Interviewer: The target is the GLUE N-terminal domain of Drosophila melanogaster vacuolar protein-sorting-associated protein 36: MNRFAYVEARLSPNESFVSRDNRVKIYDGDQKTDFEDGEVVLTTHRLFWGRPGEIARAAVTLCLPLSYVISVSEETTASNFFGRKTRIIMHLHP

The starting design is an 80-residue minibinder: QLSEKKFKKLFPGGDVPPNVLEFQKKRRKRSKSRITFGMKREIGKQIIKILLKLNGIENPKVVQAYLEEFEREVKEAENQ

Co-folded model of the target and the binder:
């Protein structure tokens, strides 16, 4: 998770909200992390992950700049679409 | 492979623009760093659109081809 940083969950001047989700788990490769059941906010520039309420109050939360993302894929061997969630794999620059 | 046929059909004379070729080359690189999010499929599609835009790829037919490739993987998993 070396491309992630802790930053205040505040939008930059040219940054816009795109989407959100809750009960989001993060995996580092195949390994479970301590980032369980959080919320994500996708913007035009970044992906934030925070514990419930942290993003809404602009707390210091985990953040991935989308400029570090090479590609996105879905894990074909992942669990089914229970609750319309899936495992979205982010391939990051080294 | 299906993407290559689709891309050639989208461009006159089969000439794929350099930014599309470079984006495809980046996607084929082996990445040592993979981070997985358990979240809505729609967010994955939205991120794909943002990545394409960051690479100067906004042609709706090309964007749709990448989104369909992502959706096709999902359908294949469901039909097994």
């Amino acid at each position: 998770m070396n491309r992630f940083a802790y930053v205040e969950a505040r939008l930059s001047p040219n940054e816009s909200f795109v989407s959100r989700d809750n009960r989001v788990k993060i995996y580092d490769g195949d390994q479970k992390t301590d980032f369980e059941d959080g919320e994500v906010v996708l913007t035009t520039h970044r992906l934030f992950w925070g514990r419930p309420g942290e993003i809404a109050r602009a707390a210091v939360t985990l953040c991935l700049p989308l400029s570090y993302v090479i590609s996105v894929s879905e894990e074909t061997t992942a669990s089914n679409f229970f609750g319309r969630k899936t495992r979205i794999i982010m391939h990051l620059h080294p | 492979q299906l993407s290559e046929k689709k891309f050639k059909k989208l461009f006159p004379g089969g000439d794929v623009p350099p930014n599309v070729l470079e984006f495809q080359k980046k996607r084929r690189k082996r990445s040592k760093s993979r981070i997985t999010f358990g979240m809505k499929r729609e967010i994955g599609k939205q991120i794909i659109k943002i990545l394409l835009k960051l690479n100067g790829i906004e042609n709706p037919k090309v964007v749709q081809a990448y989104l369909e490739e992502f959706e096709r993987e999902v359908k294949e998993a469901e039909n097994q």

Where do they meet?

Designer: Binder residues 34 to 40 form a strand that pairs with target backbone on both sides, around K25 to G29 and T86 to M90. The binder's third helix lies against target L42, L66 and V72, and its fourth reaches target E74 and F81. All structures and outcomes here are predictions, with no affinity measurements behind them.

Interviewer: What do L51W and E78I do to the binder?

Designer: L51, in the third helix, touches target V69 and S71, while E78, in the fourth, meets target F81. The pair is expected to leave affinity unchanged. Tryptophan adds target I70 and V72 and a hydrogen bond to the V69 backbone, and isoleucine keeps target F81, but the starting design remains the current lead.

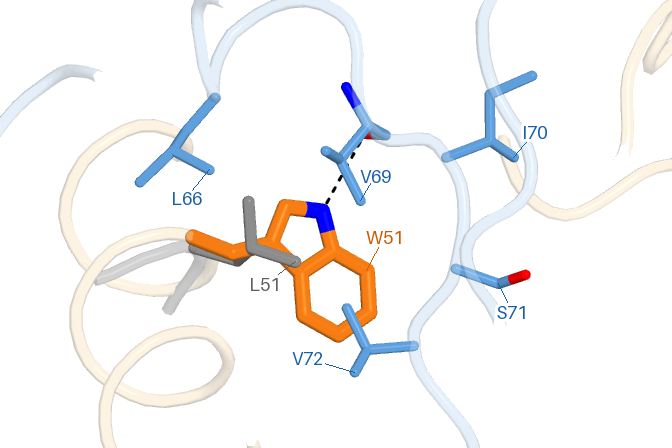
Binder L51W beside target V69 to V72, with the old side chain gray, the new one orange and target residues blue. Each close-up shows one of several predicted models, with close polar atoms joined by dashes; a bond that most other predictions lack is treated as absent in the text.

Interviewer: And K26S with M39F?

Designer: K26, in the second helix, grazes target I70, and strand residue M39 rests on target V24 and I88. Predicted affinity stays level. Serine remains peripheral, while phenylalanine keeps methionine's partners and adds target D21, suggesting room for either hydrophobic side chain.

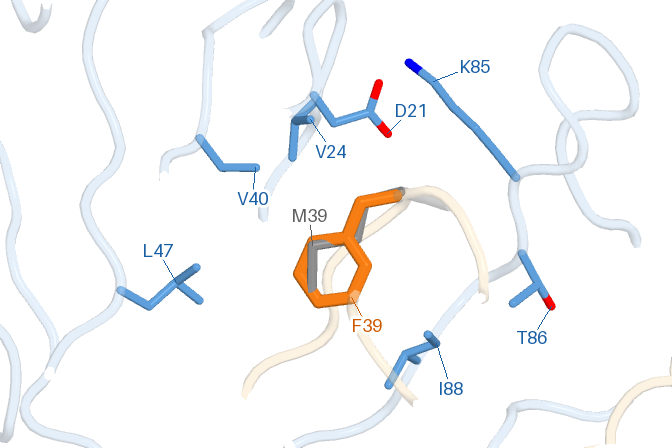
Binder M39F with target D21, V24 and I88.

Interviewer: What about V74Y?

Designer: Binder V74, in the fourth helix, sits against target E74. No real change in affinity is expected. Tyrosine keeps that contact and hydrogen-bonds to target N80, perhaps gaining little because water can satisfy the same groups.

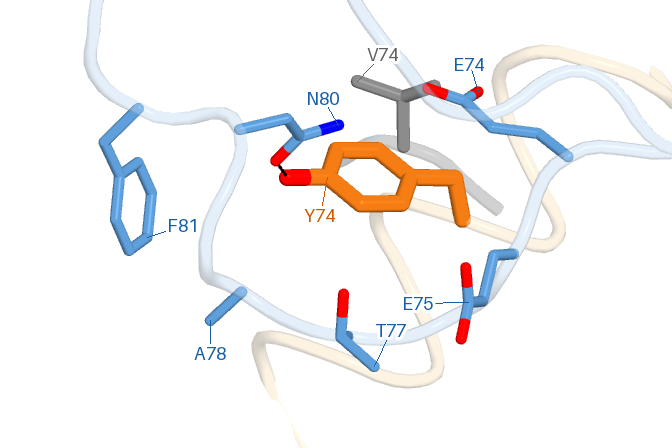
Binder V74Y with target E74, N80 and F81.

Interviewer: How does I48T fare?

Designer: I48, in the third helix, only brushes target V72. This mutation is expected to enhance affinity slightly, and the mutant becomes the current lead. Threonine hardly reaches the target either. Binder K40 gains a hydrogen bond to the target R20 backbone and binder F70 meets target V72, so the effect may be indirect.

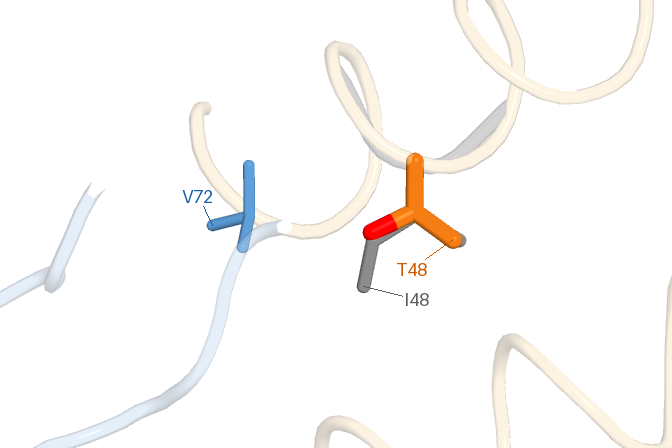
Binder I48T with target V72.

Interviewer: And the same swap next door, I47T?

Designer: I47 nestles among target L42, V72 and M90. Here threonine is expected to reduce affinity. It loses target L42 while keeping the other two, and a smaller, polar side chain probably suits this hydrophobic patch poorly.

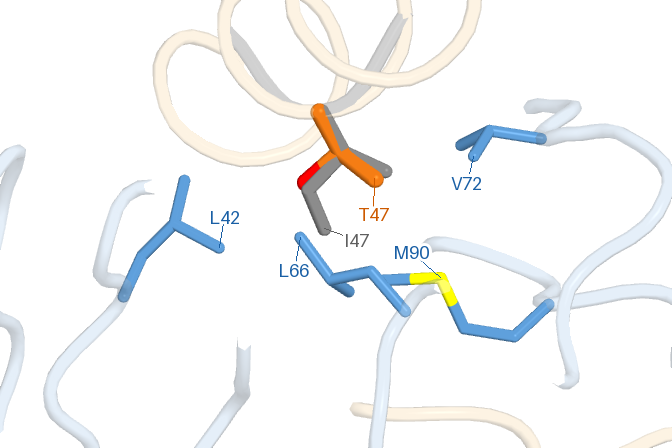
Binder I47T with target L42, V72 and M90.

Interviewer: What happens with S31V, I35Y and Q46V together?

Designer: Loop residue S31 touches target H91 and hydrogen-bonds to the L92 backbone. Strand residue I35 contacts target M1, F4, D28 and L92, and helical Q46 meets target V18 and S19. Affinity is predicted to hold steady. Tyrosine adds a hydrogen bond to the target M1 backbone, while the valines give up side-chain hydrogen bonds and reach target P94 and L42, respectively. Gains and losses may cancel.

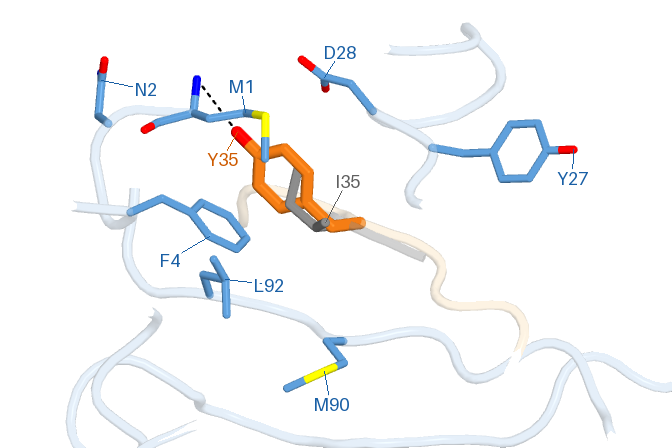
Binder I35Y with target M1, F4, D28 and L92.

Interviewer: How about I35V, F70Y and V74A?

Designer: I35 has those same partners. In the fourth helix, F70 lies along target V72 to E74, and V74 touches target E74 and F81. A slight enhancement of affinity is expected, so all three enter the current lead. V35 settles on target F4 and M90, Y70 hydrogen-bonds to target E74, and A74 still touches that glutamate. No single mutation can take the credit.

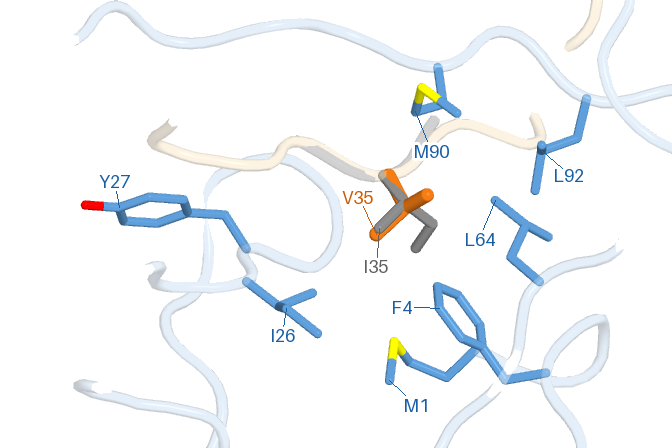
Binder I35V with target F4, M90 and L92.

Interviewer: From there, what does A74Y do?

Designer: The alanine contacts only target E74. Expected affinity is much the same. Tyrosine keeps that partner, while binder Y70 loses its hydrogen bond to it, which suggests that bond is dispensable.

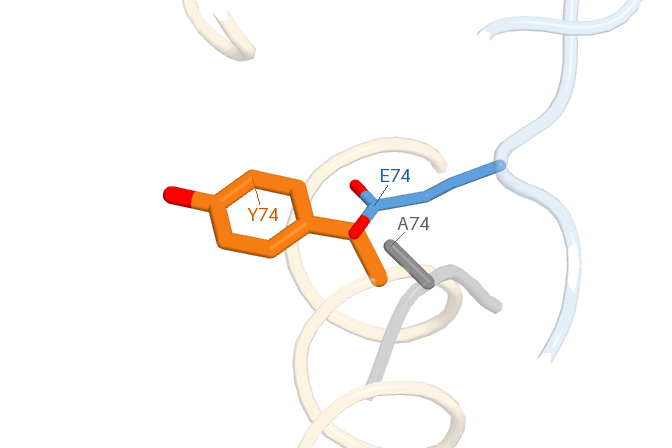
Binder A74Y with target E74.

Interviewer: Suppose A74Y comes with T36W and A77N?

Designer: A74 again starts on target E74, strand residue T36 touches target Y27 and R87, and A77 skims target E74 to T76. The trio is expected to make little difference to affinity. Tyrosine keeps its neighbor, tryptophan adds target I89, and N77 forms hydrogen bonds with target E74 and T76. The contacts don't explain why this brings no benefit.

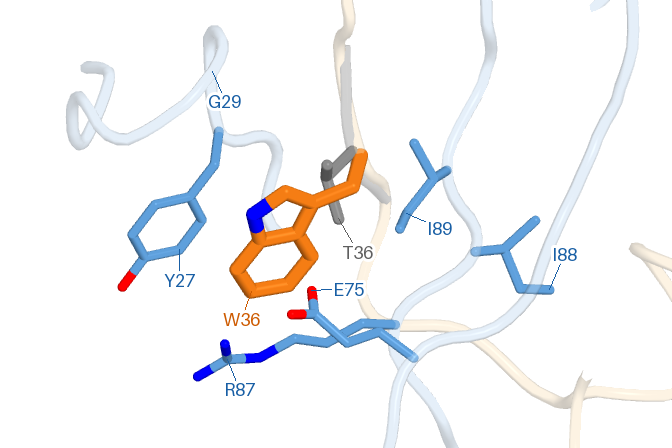
Binder T36W with target Y27, R87 and I89.

Interviewer: What of V35L with Y70F?

Designer: V35 rests on target F4 and M90, and Y70 spans target V72 to E74. This mutant is expected to have reduced affinity. Leucine trades packing against target M90 for M1, D28 and L92, while phenylalanine loses target E74. The strand may sit less well, but the two mutations' effects cannot be separated.

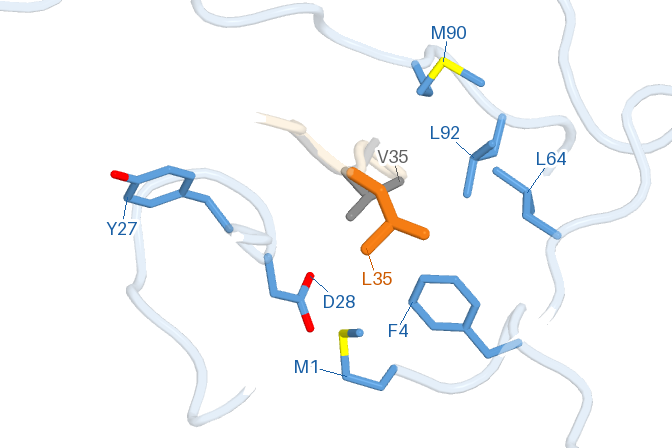
Binder V35L with target M1, F4, M90 and L92.

Interviewer: And E73D with E78A?

Designer: Neither fourth-helix glutamate has a lasting target contact in the current lead. Together the mutations are expected to enhance affinity slightly, and both are kept. D73 still has no steady partner, but A78 meets target F81, and binder R41 gains a backbone hydrogen bond with target R84. A small nonpolar group may suit that aromatic ring, though alanine's share is not isolated.

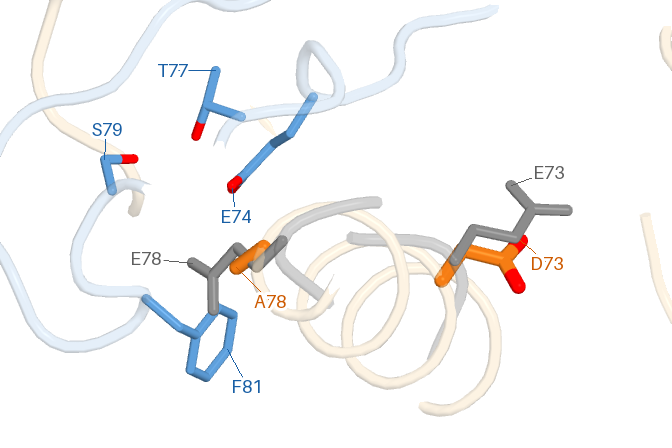
Binder E78A and E73D with target E74, T77, S79 and F81.

Interviewer: What does K75P do?

Designer: K75, in the same helix, leans on target F81. A reduction in affinity is expected. Proline touches target T76 instead, and binder A74 loses target E74. Lacking a backbone amide hydrogen, proline probably distorts the helix.

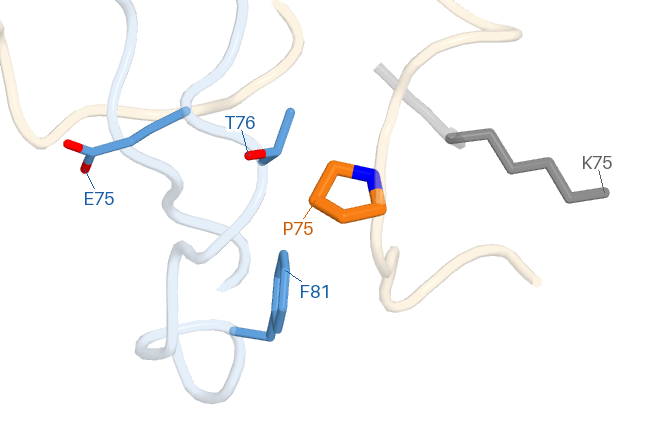
Binder K75P with target E75, T76 and F81.

Interviewer: How does R41D turn out?

Designer: R41, starting the third helix, forms a salt bridge with target E74, touches T86 and hydrogen-bonds to the target backbone at F81, G83 and R84. Reversing its charge leaves predicted affinity about the same. Aspartate keeps only target T86 and the backbone bond to R84, so arginine's side-chain bonds apparently add little overall.

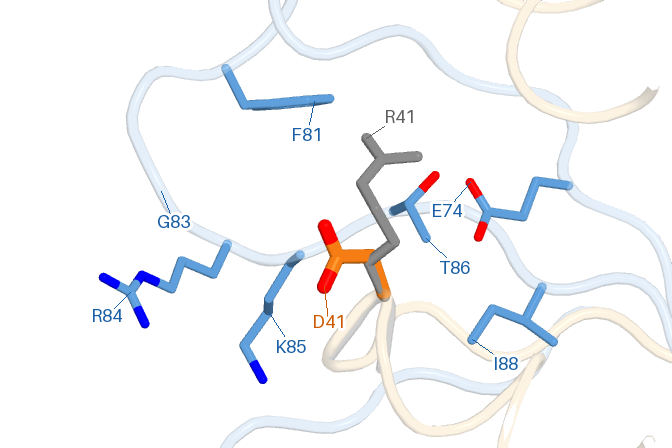
Binder R41D with target E74, F81, R84 and T86.

Interviewer: And going back to valine with A74V?

Designer: A74 sits against target E74. The reversal is expected to reduce affinity. Valine keeps that contact, while binder R41 shifts its packing from target E74 and T86 toward N80. Size alone is an unlikely cause, since tyrosine is tolerated, but valine's branching next to the backbone may suit this helix less well.

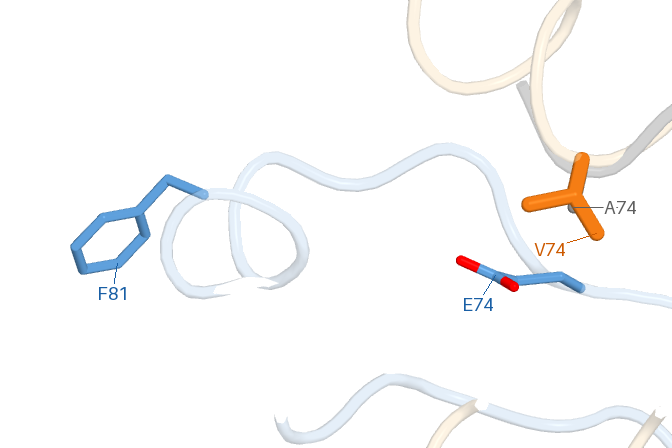
Binder A74V with target E74 and F81.

Interviewer: What about F37I and A78K?

Designer: Strand residue F37 fills a pocket of target F4, V24, I26, V40, L47 and M90, and A78 touches target F81. Affinity is expected to fall. Isoleucine retains the backbone pairing but reaches only I26 and M90 in that pocket, and K78 exchanges target F81 for a backbone hydrogen bond to N80. An underfilled pocket is plausible, though lysine may contribute.

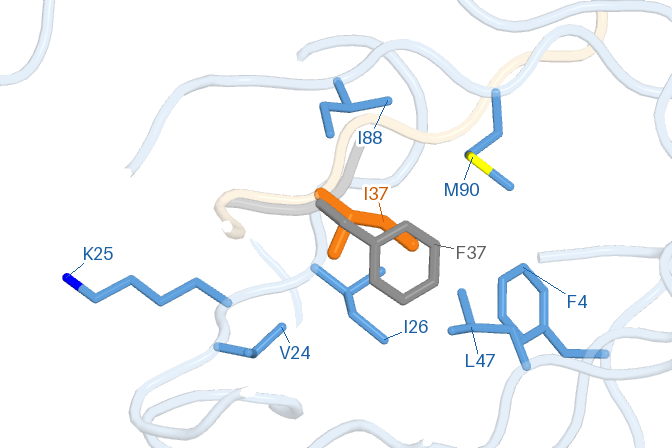
Binder F37I with target F4, V24, I26, L47 and M90.

Interviewer: How do S33I and I50V compare?

Designer: Loop residue S33 pairs with target L92, and I50, in the third helix, covers target L42, T44 and L66. Modelled affinity hardly moves. I33 adds target P94 while V50 loses target L42, possibly an even trade.

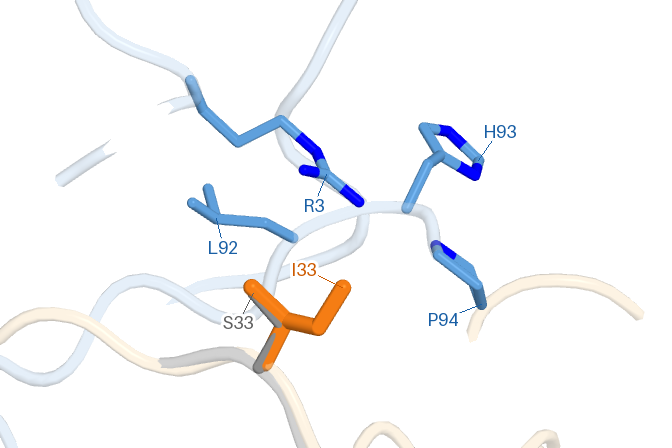
Binder S33I with target L92, H93 and P94.

Interviewer: And K40D?

Designer: K40, ending the strand, hydrogen-bonds with target R20 and D21 and lies near the positive target R84. The mutation is expected to be neutral for affinity. Aspartate forms a salt bridge with target R84 but loses the bond to the R20 backbone, which may offset the better charge match.

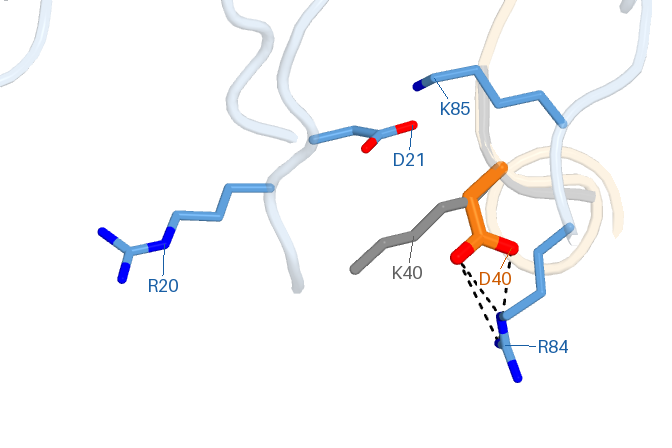
Binder K40D with target R20, D21 and R84.

Interviewer: What comes of I43M?

Designer: In the current lead, I43 in the third helix makes only glancing contact with target S19, D21, V40, L42 and I88. Methionine is expected to enhance affinity slightly and is carried forward. It fits against target S19, R20, V40 and L42, probably because its longer, flexible chain reaches farther.

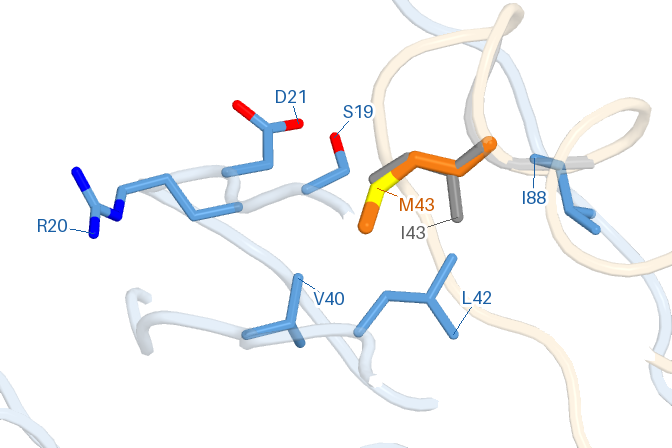
Binder I43M with target S19, R20, V40 and L42.

Interviewer: What about T36P?

Designer: T36 touches target Y27 and R87 and pairs with the former's backbone. No appreciable shift in affinity is expected. Proline keeps these contacts and adds target I89, perhaps compensating for backbone bonds lost at binder M39 and R41.

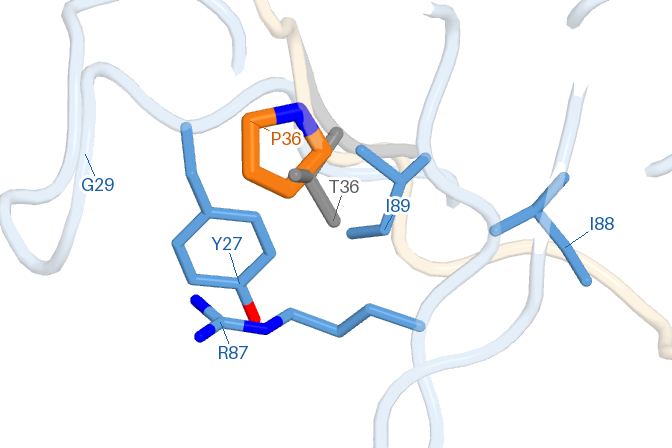
Binder T36P with target Y27, R87 and I89.

Interviewer: Which design comes out best overall?

Designer: The one carrying I35V, I43M, I48T, F70Y, E73D, V74A and E78A. Its slight steps add up to a large predicted enhancement of affinity over the start, with a confidently modelled interface: QLSEKKFKKLFPGGDVPPNVLEFQKKRRKRSKSRVTFGMKREMGKQITKILLKLNGIENPKVVQAYLEEYERDAKEAANQ

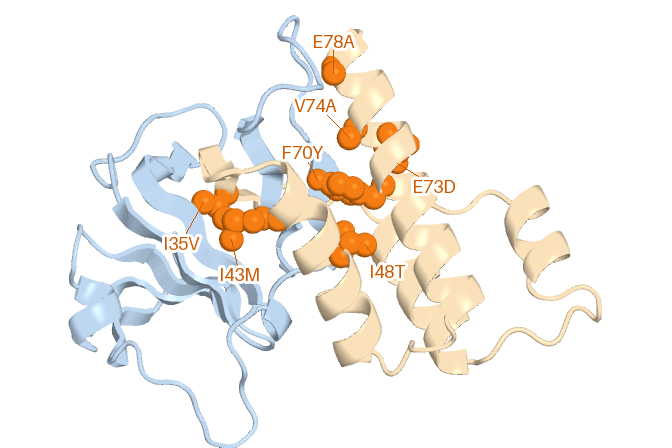
The final complex, with the target pale blue, the binder pale orange and side chains that differ from the start as orange spheres.

Interviewer: So what does this target want from a binder?

Designer: The predictions favor a strand paired with target backbone on both sides, with an aromatic F37 in the hydrophobic pocket and nonpolar neighbors, valine at 35 and methionine or phenylalanine at 39. In the third helix they favor a long, flexible M43 and a hydrophobic I47 around target L42, supported by nonpolar residues at 50 and 51, with threonine at peripheral position 48.

In the fourth helix they favor alanine over valine at 74. Binder Y70, D73 and A78 also feature, though like V35 their support comes only from combined mutations. Extra bulk or a new salt bridge at the edges brings little predicted affinity. The changes to avoid are threonine at 47, proline at 75, valine at 74, and the pairs V35L with Y70F and F37I with A78K.